The starting design is a 65-residue minibinder that lays two helices against ScpB, a subunit of the bacterial SMC-Scp complex.

Target sequence: MNELTAKIEAVLFLTTKPMTFKKLAQILEAKESEIENSVRELSEIKNQFLSGIHLVIAGDEVSLGTNPEFTEIVAVVTKEETESELTRPQLETLTIVAYRGPITKAEIEHIRGVNCSIILRNLLMRGLIEEGEDTSKITSVFTLSSQMLKSLGAHSVEELPDYSDFHKNAKIDRMLEAIATDNLESEEL

Starting design: MSKRDEDDEAFRKLARLLSSSSGSSKEAIEFLRLLFAFIMARIDDGDDDDDPVLSFSEFLERKRR

Structure prediction before any mutation:
Amino acid sequence: MNELTAKIEAVLFLTTKPMTFKKLAQILEAKESEIENSVRELSEIKNQFLSGIHLVIAGDEVSLGTNPEFTEIVAVVTKEETESELTRPQLETLTIVAYRGPITKAEIEHIRGVNCSIILRNLLMRGLIEEGEDTSKITSVFTLSSQMLKSLGAHSVEELPDYSDFHKNAKIDRMLEAIATDNLESEEL
Amino acid sequence: MSKRDEDDEAFRKLARLLSSSSGSSKEAIEFLRLLFAFIMARIDDGDDDDDPVLSFSEFLERKRR
């Protein structure tokens, strides 16, 4: 296993959705053929019975998933997380995504003041939010899911009351812009 | 009943409204609107750590009048 293979694994661990070979090649500044070969090598190493995490390859997309031999254990965890009542942090995060989506994880965290990785994973597993790509193609954005819109009886988020005022609230916009600028400046460390 | 207990009850009500397949869509949507308005109000107050932030249940009472 070489350095490129390890980088692919790291990127797949951070993402919550499948990545195309083309996008991996762009991010890692490598040829698509090198990505395909490294993905194949990684799958041979990881897709063993005693590995809990496998590579999942579908067409030109690749992701990490759980070993299908452990479906029952995974289902126990998933069922508990999706059948319990939504907690206050989950409800606040869901509400932010509803009114401010498409929104990044970092932006949600700035509004809430705490890490939201586990919360976002839970909301994704429940099917209440969806993950997409922004125009920059580097970071994920979250939006309210069509499943959630249907359960609310809405055709789109724009039908939510006060959407236009809440979606472009100047105080929140200024907060998010100021924090993003500070993060860019601190990268010079 | 404490303010924390009242907040817990308000959030449980919203959770049940969102999980009900036959629940009131309009009531759920209104709670989402009020919760986001509360989040915005909390951001305005968050610059002053010494003052207590208005609880969600207190926020709801003010909106009902």
């Amino acid at each position: 296993m070489n350095e490129l293979t390890a980088k692919i694994e790291a990127v797949l661990f951070l993402t919550t959705k499948p990545m195309t070979f083309k996008k991996l090649a762009q991010i890692l500044e490598a040829k698509e053929s090198e990505i395909e070969n490294s993905v194949r090598e990684l799958s041979e190493i990881k897709n063993q019975f005693l590995s809990g995490i496998h590579l999942v390859i579908a067409g030109d997309e690749v992701s990490l998933g759980t070993n299908p031999e452990f479906t029952e254990i995974v289902a126990v965890v998933t069922k508990e997380e999706t059948e319990s009542e939504l907690t206050r942090p989950q409800l606040e995060t869901l509400t932010i995504v509803a009114y401010r989506g498409p929104i990044t994880k970092a932006e949600i965290e700035h509004i809430r003041g705490v890490n939201c990785s586990i919360i976002l994973r839970n909301l994704l597993m429940r099917g209440l939010i969806e993950e997409g790509e922004d125009t920059s193609k580097i970071t994920s954005v979250f939006t309210l899911s069509s499943q959630m819109l249907k359960s609310l009886g809405a055709h789109s988020v724009e039908e939510l009351p006060d959407y236009s005022d809440f979606h472009k609230n100047a105080k929140i916009d200024r907060m998010l812009e100021a924090i993003a600028t500070d993060n860019l400046e601190s990268e010079e460390l | 009943m404490s303010k924390r207990d009242e907040d817990d009850e308000a959030f449980r009500k919203l959770a049940r409204l969102l999980s009900s397949s036959s629940g009131s869509s309009k009531e759920a949507i209104e709670f989402l609107r009020l919760l986001f308005a509360f989040i915005m109000a909390r951001i305005d107050d968050g610059d002053d750590d010494d003052d207590p932030v208005l609880s969600f249940s207190e926020f709801l009472e003010r909106k009902r009048r």

The binder's first helix lies along the target's Glu85 to Leu91. Its second runs from the target's Leu152 to Met175, setting Phe36 among Thr95, Ile96, Tyr99 and Phe166. Throughout, residues numbered up to 65 are the binder's, and higher numbers are the target's. Structures and binding changes alike are computed, not measured.

Problem: Do alanine 15 to serine, serine 25 to lysine, proline 52 to alanine and valine 53 to serine strengthen the binder's hold?

Solution: No, predicted binding stays roughly where it was. Ser15 hydrogen-bonds to the target's Leu86 backbone but leaves Glu85, Lys25 adds contact with Ser151, and both loop positions stay off the target. The starting design remains the running best.

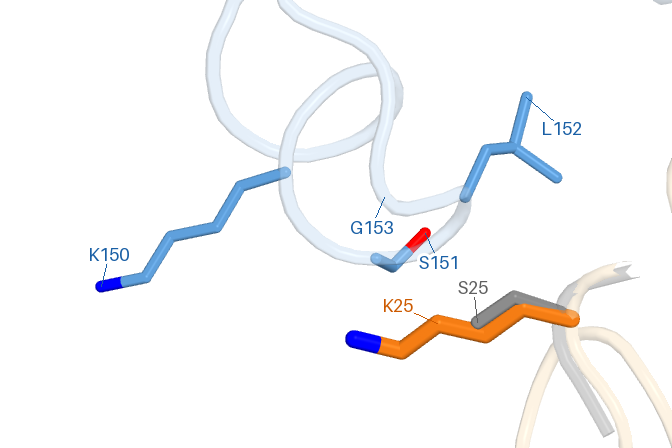
Serine 25 to lysine near Ser151 and Leu152, with the old side chain gray, the new orange and target residues blue. The close-ups each come from a single predicted structure, whose polar contacts are dashed; the text follows the consensus of the predictions, so the two can differ.

Problem: How do leucine 18 to phenylalanine, leucine 32 to glutamate, leucine 35 to isoleucine and phenylalanine 36 to methionine rate for affinity?

Solution: Strongly negative, by prediction. Phe18 loses the target's Leu86 and Met148, Ile35 loses Leu91, and Met36 loses Ile96, Arg100 and Ile172. Glu32's new hydrogen bond to Thr95 apparently cannot repay so much nonpolar packing.

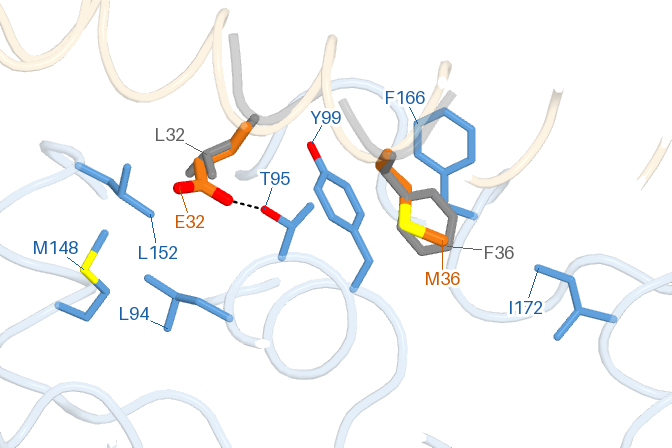
Phenylalanine 36 to methionine and leucine 32 to glutamate near Thr95, Tyr99 and Leu152.

Problem: With leucine 18 to isoleucine, serine 25 to lysine, isoleucine 29 to glutamine and methionine 40 to leucine, is binding better or worse?

Solution: Better; predicted binding improves, and this candidate becomes the running best. Lys25 and Gln29 hydrogen-bond to the target's backbone at Lys150 and Leu152, respectively. Ile18 keeps Met148 but releases Leu86, while Leu40 keeps methionine's partners. Long polar side chains plausibly suit this exposed backbone, though no single replacement can take the credit.

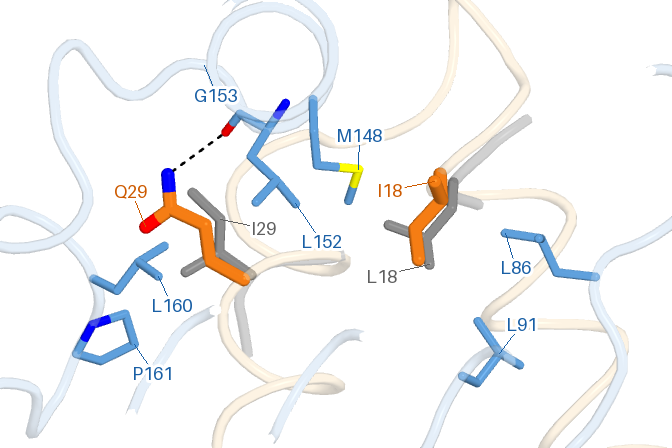
Isoleucine 29 to glutamine and leucine 18 to isoleucine near Met148, Leu152 and Pro161.

Problem: Are arginine 33 to phenylalanine and leucine 35 to arginine a gain-of-affinity pair?

Solution: No, predicted affinity falls sharply, and no reliable bound arrangement emerges. Possible causes are the loss of Arg33's salt bridge to the target's Asp162 and a charge placed where Leu35 meets Leu91.

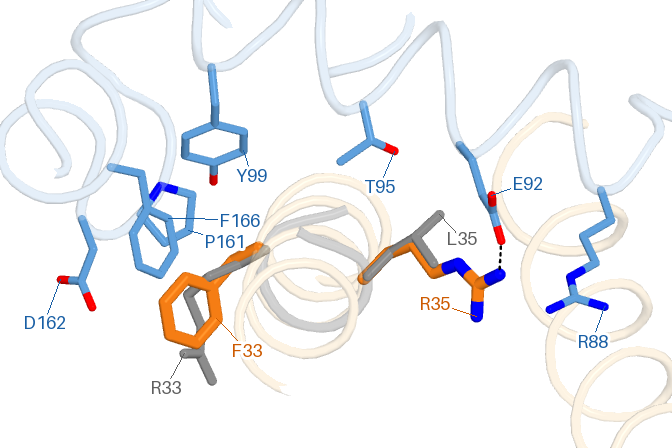
Arginine 33 to phenylalanine and leucine 35 to arginine near Glu92, Thr95 and Asp162.

Problem: Do phenylalanine 11 to proline and aspartate 44 to lysine tighten the binder's grip?

Solution: No, modelled binding gets weaker. Pro11 keeps the target's Leu91 but loses Arg88, and proline tends to disturb helices. Lys44 gives up the salt bridge to Lys171, whose charge it now shares.

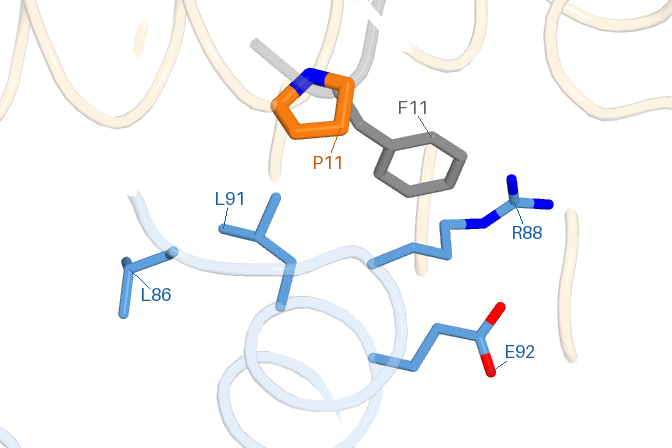
Phenylalanine 11 to proline near Arg88 and Leu91.

Problem: Are leucine 32 to alanine, arginine 33 to alanine, leucine 35 to lysine and phenylalanine 38 to aspartate positive, negative or null?

Solution: Strongly negative, most likely, as the model cannot place the binder with confidence. The alanines remove side chains that reach the target's Leu152 and Asp162, while charges replace two nonpolar residues. Phe38 only grazes Arg88, but may support the binder's fold.

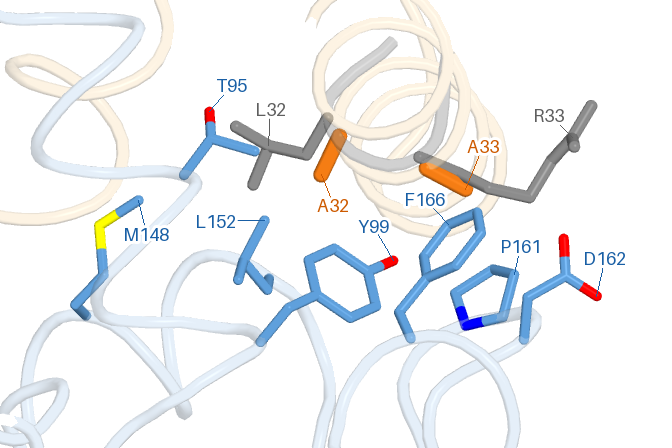
Arginine 33 and leucine 32 to alanine near Leu152, Pro161 and Asp162.

Problem: How does a candidate with glutamate 30 to glutamine, arginine 33 to threonine, phenylalanine 36 to proline and alanine 37 to tyrosine compare with the running best?

Solution: Far worse in prediction, with its placement uncertain. Positions 30 and 37 contribute little contact beforehand. Likelier causes are the lost Asp162 salt bridge and a mid-helix proline replacing the most extensively packed ring.

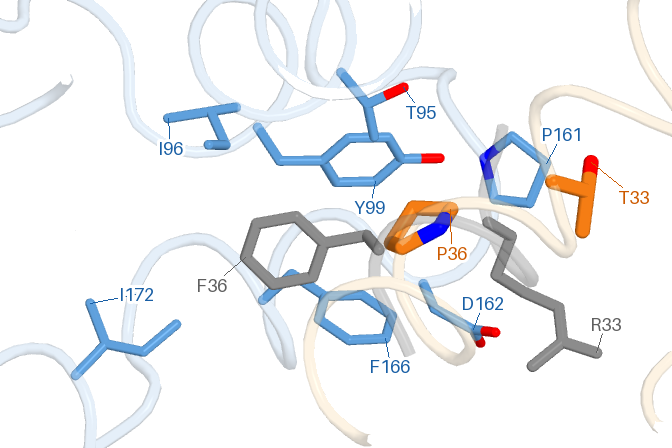
Phenylalanine 36 to proline and arginine 33 to threonine near Tyr99, Asp162 and Phe166.

Problem: Do alanine 15 to leucine, lysine 25 to glutamate, glutamine 29 to isoleucine and leucine 40 to phenylalanine raise affinity?

Solution: No, computed affinity drops steeply, leaving no trustworthy complex. Both side chains that donate hydrogen bonds to the target's Lys150 to Leu152 backbone are gone, and added bulk may crowd Leu86 and Phe166. The starting design manages with Ile29, so that replacement alone seems an unlikely explanation.

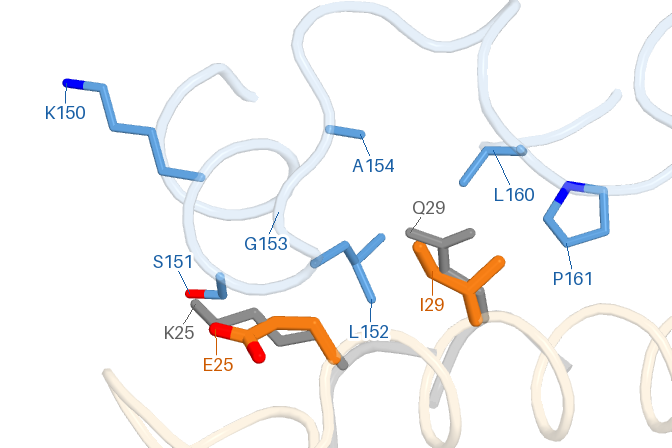
Glutamine 29 to isoleucine and lysine 25 to glutamate near Lys150, Leu152 and Pro161.

Problem: Do phenylalanine 11 to tyrosine and leucine 35 to arginine strengthen binding?

Solution: No, predicted binding weakens. Tyr11 keeps the ring's partners, while Arg35 trades packing on the target's Leu91 for a salt bridge to Glu92. The complex survives with Arg35 here, suggesting that replacing Arg33 contributes to the earlier collapse.

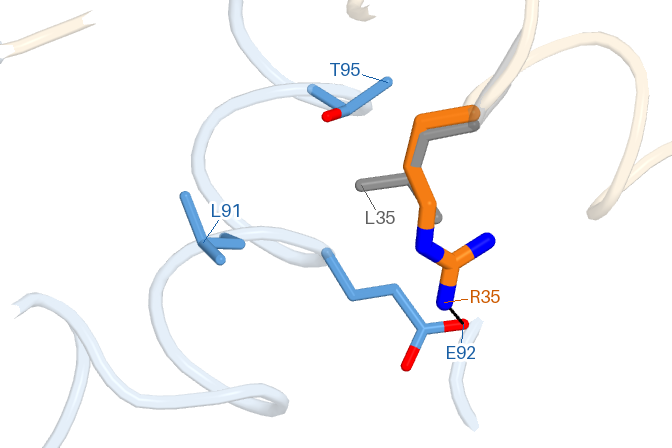
Leucine 35 to arginine near Leu91, Glu92 and Thr95.

Problem: How do aspartate 7 to glutamine, arginine 16 to glutamate, isoleucine 18 to tyrosine and leucine 35 to tyrosine rate?

Solution: Strongly negative, according to the model. Positions 7 and 16 lose their salt bridges to the target's Arg88 and Glu85. Tyr18 leaves Met148 for Arg126, Leu128 and Ser151, while Tyr35 keeps leucine's partners. The first helix may be shifting as it loses charge pairing and gains bulk.

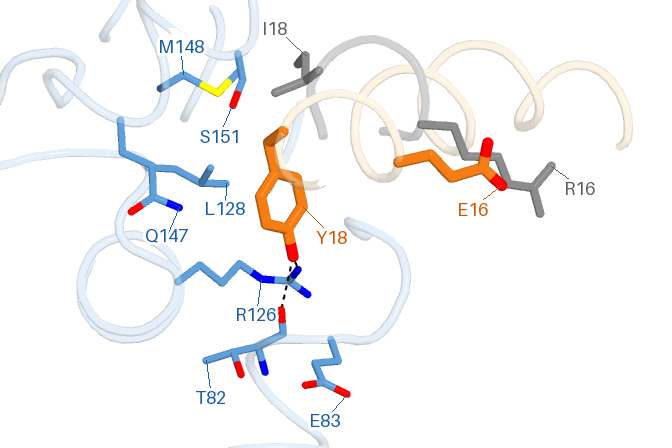
Isoleucine 18 to tyrosine and arginine 16 to glutamate near Arg126, Leu128 and Met148, with the old binder laid onto the new pose.

Problem: Does a candidate with alanine 15 to serine and alanine 37 to glycine hold the target more or less tightly than the running best?

Solution: Neither; predicted binding is about the same, and the running best stands. Ser15 adds its hydrogen bond to the target's Leu86 backbone, perhaps merely replacing one to water. Position 37 skims Phe166 either way.

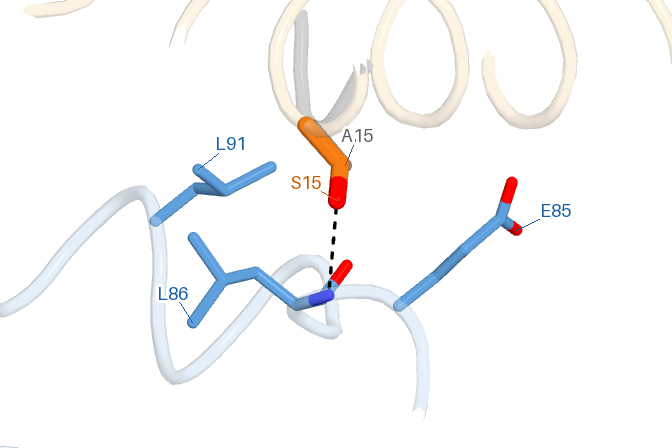
Alanine 15 to serine near Glu85 and Leu86.

Problem: Are arginine 12 to lysine and phenylalanine 36 to arginine gain-of-affinity replacements?

Solution: No, they greatly reduce predicted affinity. Position 12 stays positive and marginal, which points to position 36. Arg36 gains a salt bridge to the target's Asp162 but abandons Thr95, Ile96, Arg100 and Ile172. This largely nonpolar pocket seems to need the ring.

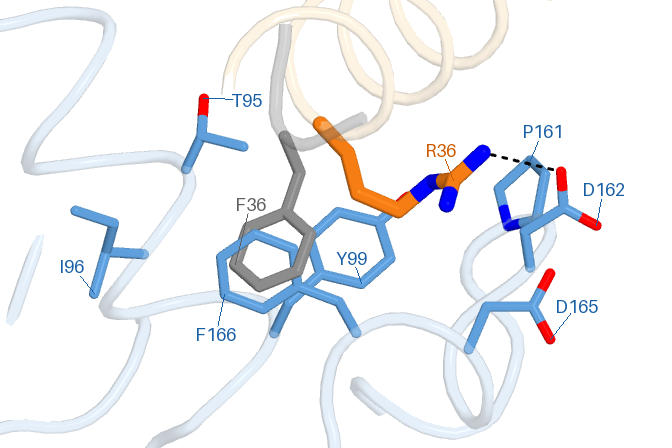
Phenylalanine 36 to arginine near Ile96, Tyr99 and Asp162.

Problem: Do leucine 14 to alanine and leucine 40 to valine strengthen the binder's hold?

Solution: Yes, modelled binding strengthens, making this the running best. Ala14 nearly withdraws from the target's Leu91, and Val40 exchanges Phe166 for Lys171 while keeping Asn169 and Ile172. Smaller side chains may let the helices settle, but the contacts do not explain the gain.

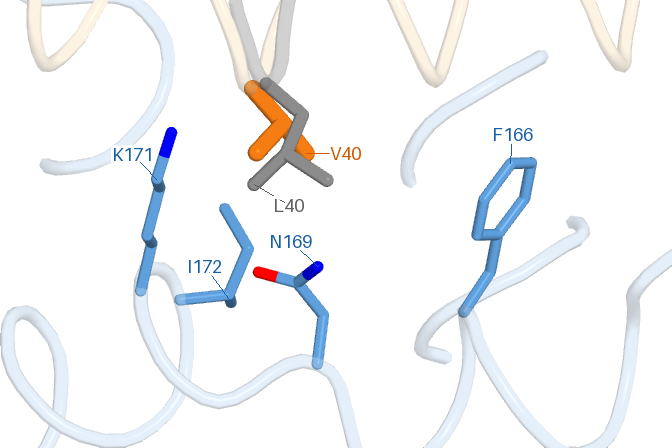
Leucine 40 to valine near Phe166, Lys171 and Ile172.

Problem: Are phenylalanine 11 to tyrosine and aspartate 49 to glutamate positive, negative or null for affinity?

Solution: Negative, the model predicts. Tyr11 hydrogen-bonds to the target's Glu92 but loses Leu91. Loop position 49 stays clear of the target, so suspicion falls on the added hydroxyl.

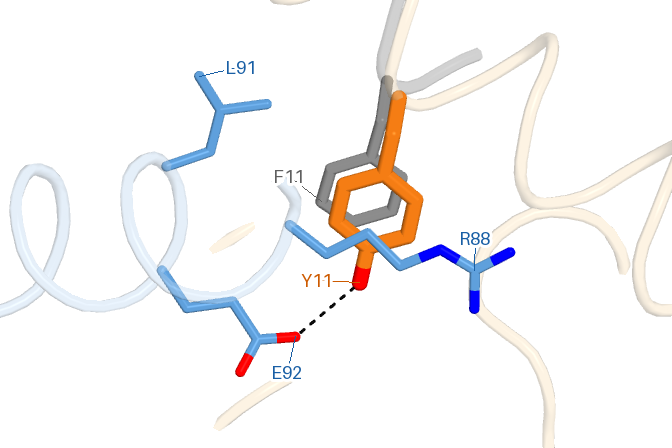
Phenylalanine 11 to tyrosine near Arg88, Leu91 and Glu92.

Problem: With phenylalanine 11 to tyrosine, alanine 15 to serine, serine 22 to glutamate and leucine 54 to isoleucine, is binding better or worse?

Solution: Worse; computed binding drops. Tyr11 retains the target's Arg88 and Leu91, Ser15 bonds to the Leu86 backbone, and neither loop position engages. These contacts offer no clear cause, but Tyr11 again accompanies a decline.

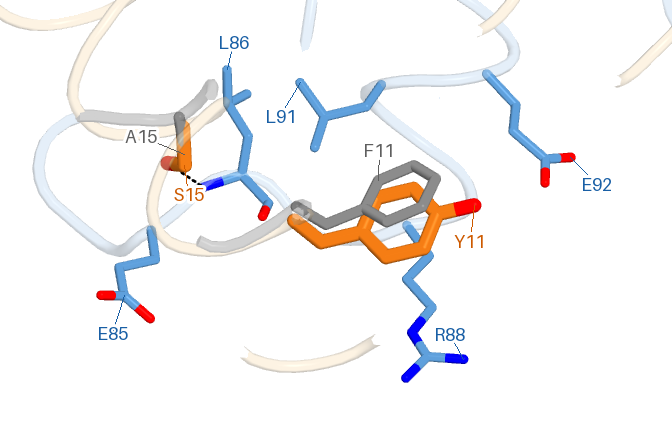
Phenylalanine 11 to tyrosine and alanine 15 to serine near Leu86, Arg88 and Leu91.

Problem: Do valine 40 to leucine and aspartate 49 to glutamate bring a gain in affinity?

Solution: No, predicted affinity is essentially unchanged, and Val40 stays. Leu40 regains the target's Phe166 in place of Lys171. Glu49 pairs with Arg112 but approaches the like-charged Glu92. Unless these effects mask a loss, the earlier gain probably owes more to Ala14 than to Val40.

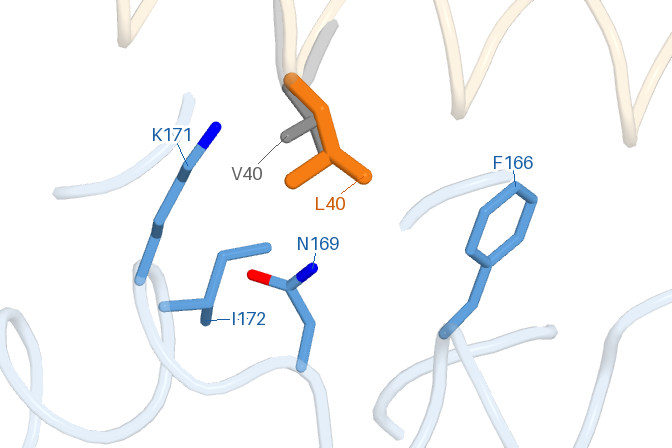
Valine 40 to leucine near Phe166, Asn169 and Ile172.

Problem: Do phenylalanine 11 to tyrosine and alanine 15 to serine strengthen binding?

Solution: No, predicted binding gets weaker, although both keep their partners and Ser15 adds its bond to Leu86. Since Ser15 appears in neutral candidates, Tyr11 is the likelier cause, perhaps because its hydroxyl is costly to shield from water.

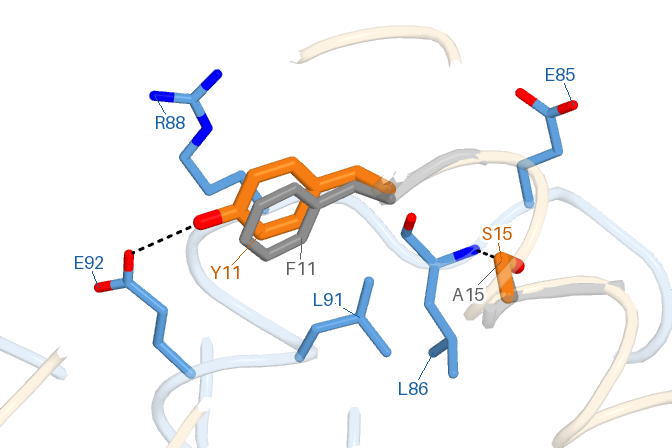
Alanine 15 to serine and phenylalanine 11 to tyrosine near Leu86, Arg88 and Leu91.

The best design overall carries Ala14, Ile18, Lys25, Gln29 and Val40. Its interface is modelled with confidence, and it is predicted to bind better than the start.

Final design: MSKRDEDDEAFRKAARLISSSSGSKKEAQEFLRLLFAFIVARIDDGDDDDDPVLSFSEFLERKRR

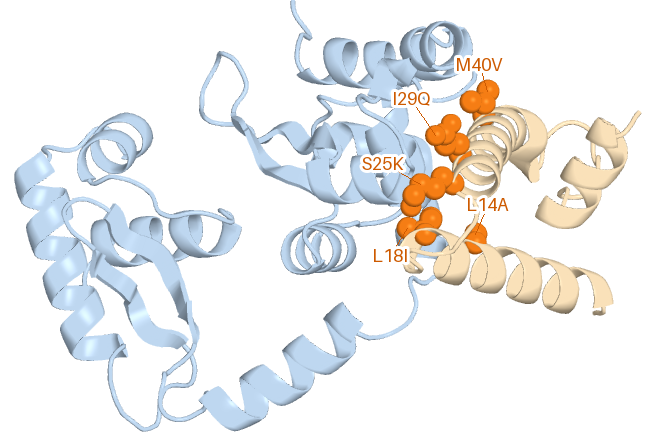
The final complex, with the target pale blue, the binder pale orange and side chains that differ from the start as orange spheres.

Against this target, the predictions favor a nonpolar center: Phe36 among the target's Thr95, Ile96, Tyr99 and Phe166, with Leu35 and Phe11 on Leu91, and Leu32 on Leu152. Around it, they favor small residues at 14 and 15, moderate aliphatic ones at 18 and 40, and hydrogen-bond donors at 25 and 29 facing the backbone around Leu152. The best design also retains the charge pairs Asp7–Arg88, Arg16–Glu85, Arg33–Asp162 and Asp44–Lys171.

Though drawn from combined replacements, the predictions argue against tyrosine at 11, aromatics at 18, proline in the helices, losing Arg33, and positive charges at 35 or 36, even where these form a salt bridge.